# Mutations in a nanobody against a RelE/ParE family toxin

The target was a bacterial RelE/ParE family toxin from a type II toxin-antitoxin system.

Target sequence: MKIVWTRLALEDLNHAYEYIATNNPDAALDTIERIENAINRLLQYPEMGRLGKVAGTRELVVIDTPFIVPYRVRGDRLEILAVIHGARKWPEGF

Starting nanobody, numbered sequentially along the chain: QVQLVESGGGMVQPGGSLRLSCAASGFILLIFPMSWVRRAPGKGPEWVSDISQSGKQIYYADSVKGRFTISRDNAKNTLYLQMNSLKPEDTALYYCVKQDEADDPEAGSWGQGTQVTVSS

All structures and binding effects here, however plausible, were computed rather than measured.

## D100V

The bottom line on D100V was improved predicted binding. In the binder's CDR3, D100 had only grazed target R7 and L10, and valine stayed similarly peripheral, also brushing T6. The larger changes lay elsewhere: binder E101 gained a salt bridge to target R7 and binder F32 met target N14, while binder S52 lost its hydrogen bond to target E36. The β-branched valine may have helped by shaping the loop. This mutant became the running best.

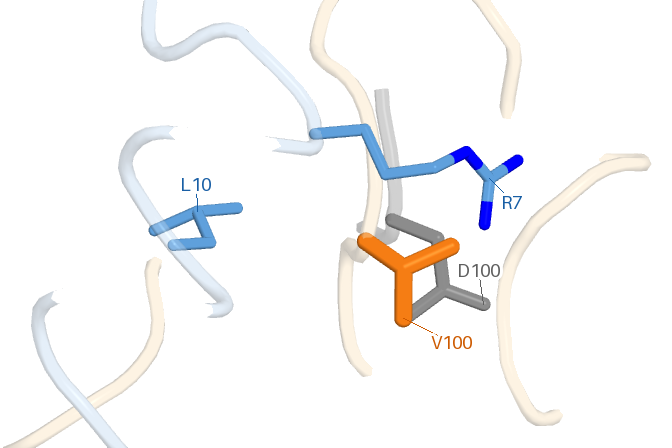
D100V beside target R7 and L10, with the old side chain gray, the new one orange and target residues blue. The close-ups each come from a single predicted structure, whose polar contacts are dashed; the discussion ignores those that don't recur across predictions.

## Q53L + V100Y

Compared with the running best, Q53L + V100Y showed a large loss of predicted affinity. Binder Q53, in CDR2, had rested against target W5 and E36, but the mutant could not be placed reliably. Either losing the polar amide or adding a bulky ring at position 100 could have been responsible.

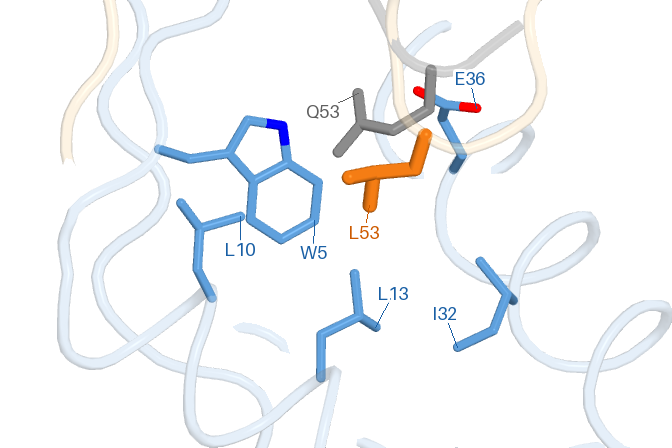
Q53L with target W5, L10, L13, I32 and E36.

## F32G

Introduced into the running best, F32G was a severe setback for predicted binding. The binder's CDR1 phenylalanine had lain against target N14, and with glycine no dependable arrangement emerged. Removing the ring and freeing the backbone probably cost both contact surface and loop support.

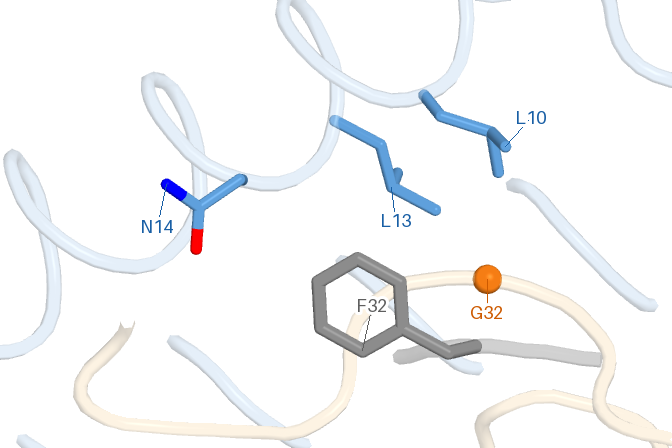
F32G with target L10, L13 and N14.

## I28V + S54N

In the binder's CDR1 and CDR2, I28V + S54N left predicted binding about as it was. The shorter V28 still reached target Y17, and N54 lay more closely against target E36 than serine had. Further contacts appeared, including binder L30 with target L29 and binder I31 with target I32, but brought no net benefit. Neither mutation was kept.

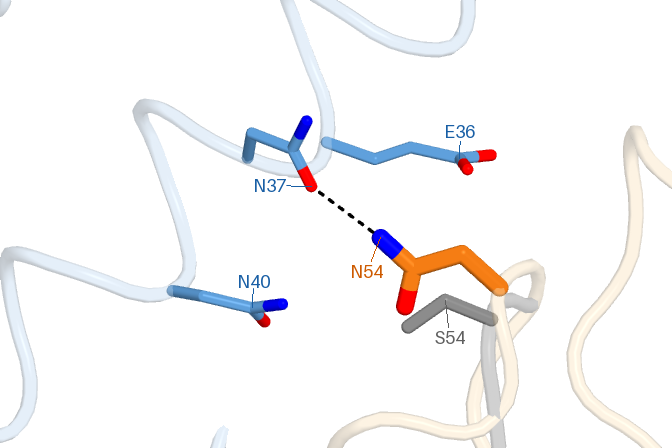
S54N with target E36, N37 and N40.

## F32Y + S52T

The verdict on F32Y + S52T was essentially unaffected predicted binding. The binder's ring at position 32 shifted from target N14 to L10, suggesting that either aromatic could lie along this helix. At binder position 52, neither serine nor threonine held a lasting contact. The running best still carried D100V alone.

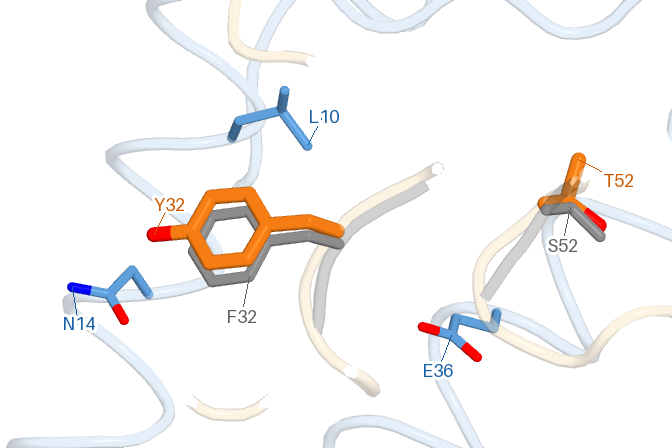
F32Y + S52T with target L10, N14 and E36.

## Y59R + D103Y

Relative to the running best, Y59R + D103Y lost predicted affinity. Binder Y59 had lain against target K2, whereas arginine put a positive charge near that lysine. Binder D103 had formed salt bridges with target K2 and R77, whereas tyrosine found no stable partner. Both mutations seemed ill suited to this basic patch, though their effects were not separated.

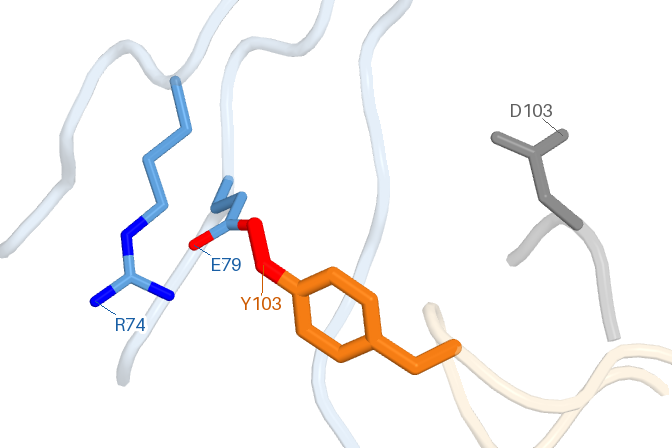
D103Y with target R74 and E79, the old binder laid onto the new pose.

## V100D + A102P

Made together, V100D + A102P set predicted binding back. Binder A102 had touched target V4 and shared a backbone hydrogen bond with W5 on the same strand. Proline, which has no amide hydrogen and restricts the backbone, kept neither interaction and met target T6 instead. Binder F32 also lost target N14, although binder S52 regained target E36. Because V100D undid an earlier gain, proline could not take all the blame.

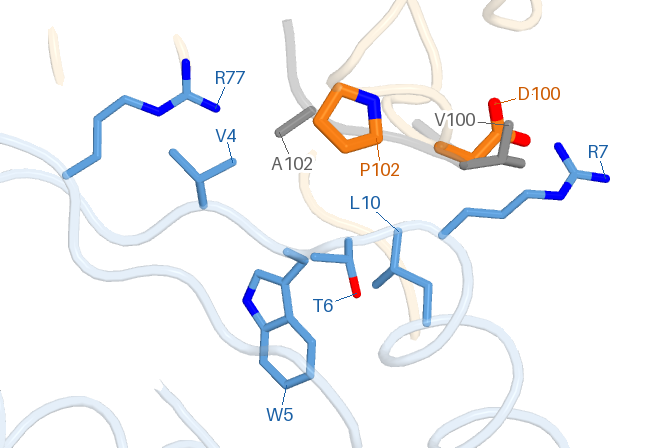
V100D + A102P with target V4, W5, T6, R7, L10 and R77.

## A102M

In the binder's CDR3, A102M strengthened predicted binding. Methionine preserved the backbone hydrogen bond to target W5 and extended alanine's contact with V4 across target W5, T6 and E79. Its long, flexible side chain apparently covered strand surface that a methyl group could not reach. The running best became D100V + A102M.

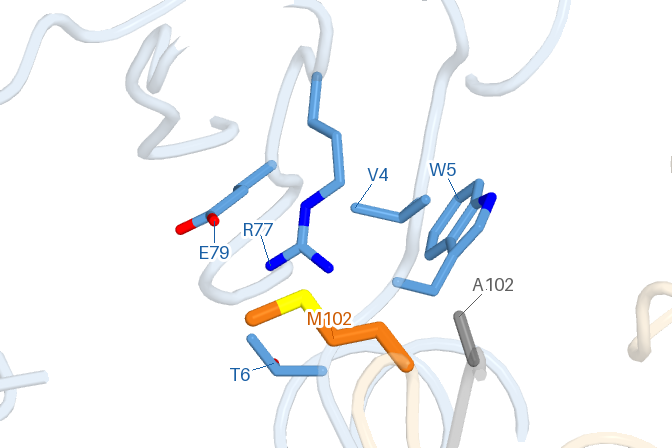
A102M with target V4, W5, T6, R77 and E79.

## F32Y

The bottom line on F32Y alone was little change in predicted binding. Binder F32 had contacted target L10 and N14, and tyrosine retained L10. As in the earlier pair, the added hydroxyl seemed tolerated without being useful, and phenylalanine stayed.

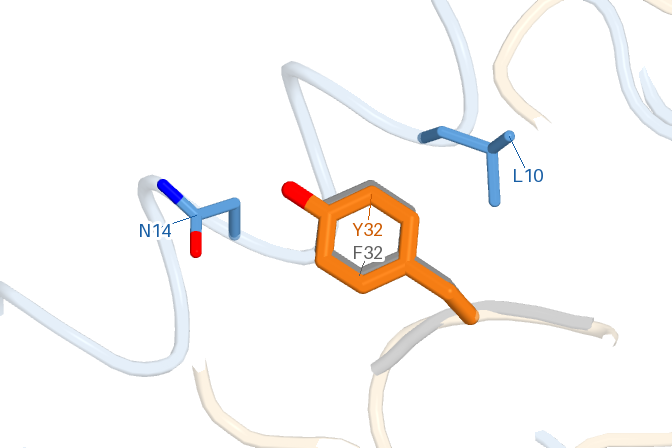
F32Y with target L10 and N14.

## Q53M

Against the running best, the binder carrying Q53M showed a steep drop in predicted affinity. Q53 had nestled against target W5 and E36, with a backbone hydrogen bond to E36, and the mutant yielded no trustworthy complex. Methionine is close to glutamine in size, so the polar amide probably mattered. That reading also fitted the earlier mutant containing Q53L.

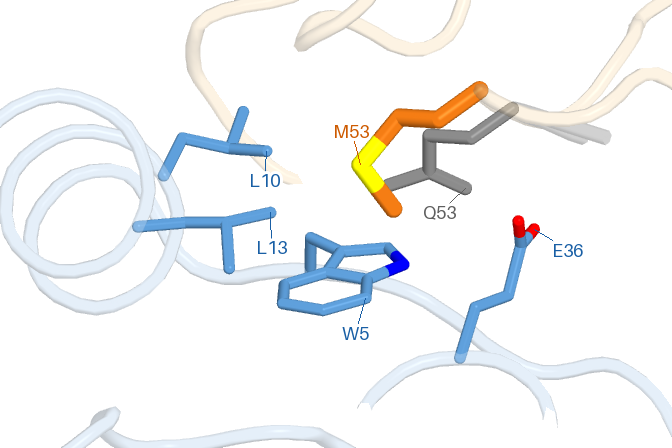
Q53M with target W5, L10, L13 and E36.

## V100D

Introduced on its own, V100D was a setback for predicted binding. Both binder residues only skimmed target T6, R7 and L10, so the contacts did not explain the loss. The result nevertheless repeated the preference for valine over aspartate, now alongside binder M102.

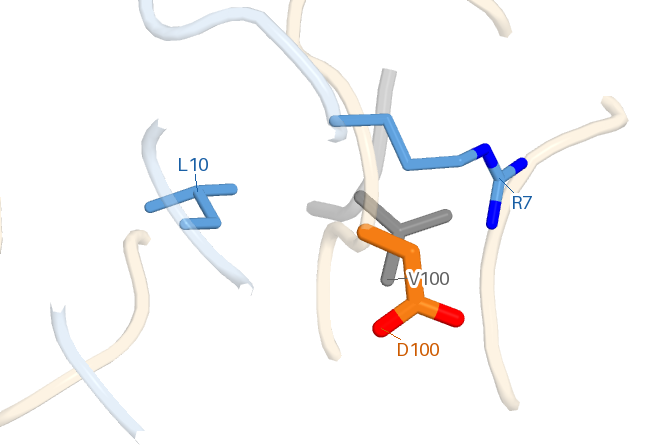
V100D with target R7 and L10.

## S52K + Y59F

In the binder's CDR2, S52K + Y59F greatly weakened predicted binding. S52 had hydrogen-bonded to target E36 and Y59 had leaned on target K2, but the mutant's placement was uncertain. Although lysine might seem a natural partner for glutamate, it may have been too long for this site. A cost from losing the tyrosine hydroxyl could not be excluded.

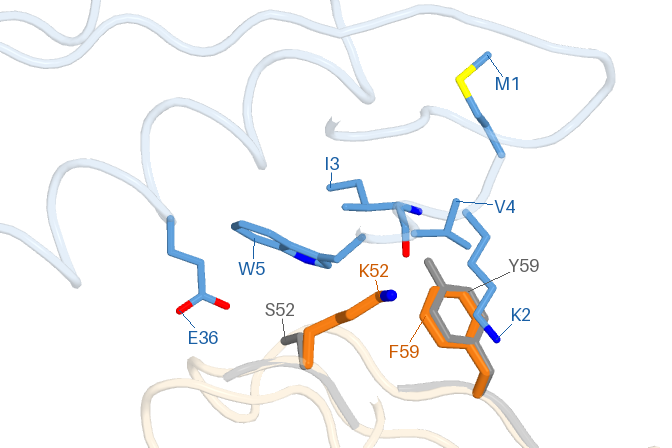
S52K + Y59F laid onto the earlier design's pose, with target M1 through W5 and E36.

## V100L

The verdict on V100L was poorer predicted binding. Leucine made firmer contact with target R7 than valine had, but binder M102 lost its backbone hydrogen bond to target W5. Hydrophobicity alone therefore seemed insufficient at position 100, and the larger side chain may have nudged CDR3 away from the target strand. Valine was retained.

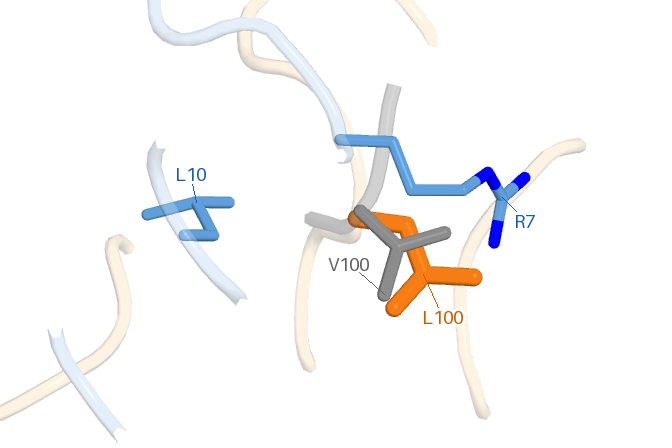
V100L with target R7 and L10.

## K56N + E101D

Compared with the running best, K56N + E101D gained predicted affinity. Binder E101 had by then only brushed target W5 and R7, whereas the shorter aspartate sat against R7 and formed a salt bridge. In CDR2, N56 gave up lysine's hydrogen bond to target N37 and merely grazed N40, while binder Q57 gained a hydrogen bond to the backbone of target I3. Either mutation could have supplied the benefit, and both joined the running best.

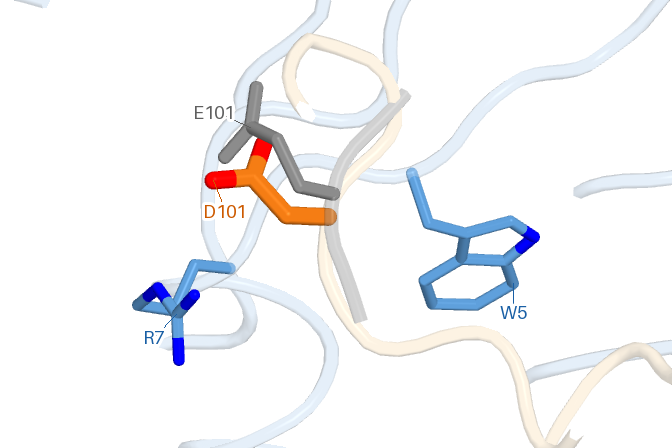
E101D with target W5 and R7.

## L30V + A107R

Introduced into this binder, L30V + A107R was a major setback for predicted binding. L30 in CDR1 had covered target I32, E33 and E36, while valine scarcely reached L29 and I32. Binder A107 had sat at the edge of target R7, and arginine, possibly repelled, held no lasting contact. Binder Q57 lost its hydrogen bond to target I3, and new ones from binder S52 and S54 to target E36 did not compensate. The pair was dropped without either mutation being tested alone.

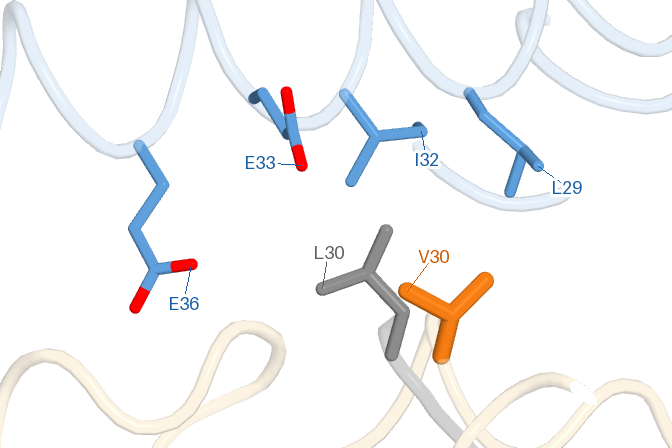
L30V with target L29, I32, E33 and E36.

## I28V + F32L

In the binder's CDR1, I28V + F32L sharply weakened predicted binding. V28 hardly reached target Y17, and L32 lost the ring's contacts with target L10 and N14. Nearby contacts rearranged, and binder Q57 again lost its hydrogen bond to target I3. Since I28V had been tolerated alongside S54N, F32L was the likelier cause, though it was not isolated.

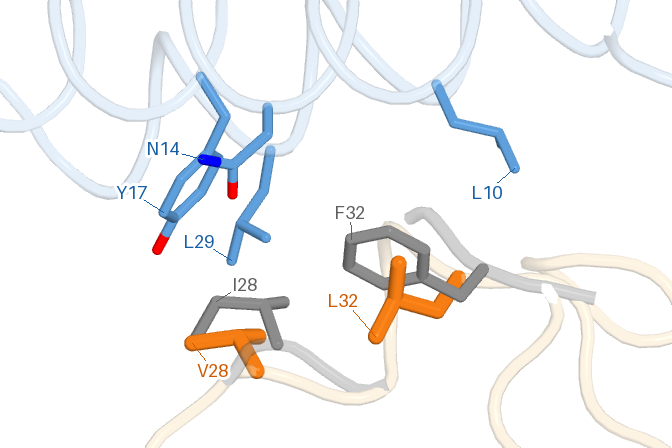
I28V + F32L with target L10, N14, Y17 and L29.

## D100V + A102M + K56N + E101D

The overall best carried these four mutations. Its predicted binding was far better than that of the start, and its interface was modelled with confidence.

Final sequence: QVQLVESGGGMVQPGGSLRLSCAASGFILLIFPMSWVRRAPGKGPEWVSDISQSGNQIYYADSVKGRFTISRDNAKNTLYLQMNSLKPEDTALYYCVKQVDMDDPEAGSWGQGTQVTVSS

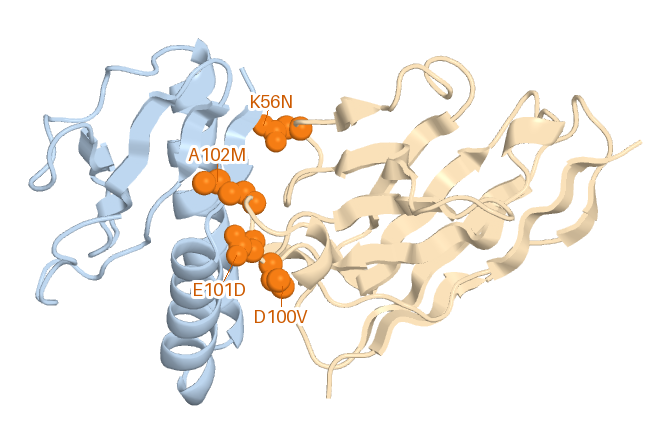
The whole final complex, with the target pale blue, the binder pale orange and side chains that differ from the start as orange spheres.

## What this target wanted from a binder

Along the target's helices, the predictions favored substantial hydrophobic side chains in CDR1: binder I28 and I31 against target Y17, binder L30 against target I32, and binder P33 with an aromatic residue at 32 against target L10. In CDR2, they favored glutamine at 53 beside target W5 and E36, and probably a small residue at 52.

Along the strands, they favored methionine at binder position 102, with its backbone bonded to target W5, plus binder Q57 at target I3 and binder Y59 at target K2. Acidic binder residues D50, D101 and D103 complemented target K2, R7 and R77, respectively. Valine was the best residue tried at binder position 100, despite little direct contact.

The predictions argued against glycine at binder position 32, methionine at 53, and aspartate or leucine at 100. With less certainty, because the mutations came in pairs, they also disfavored valine at 30, leucine at 32 or 53, lysine at 52, proline at 102, loss of the acid at 103, and new positive charges near target K2 or R7.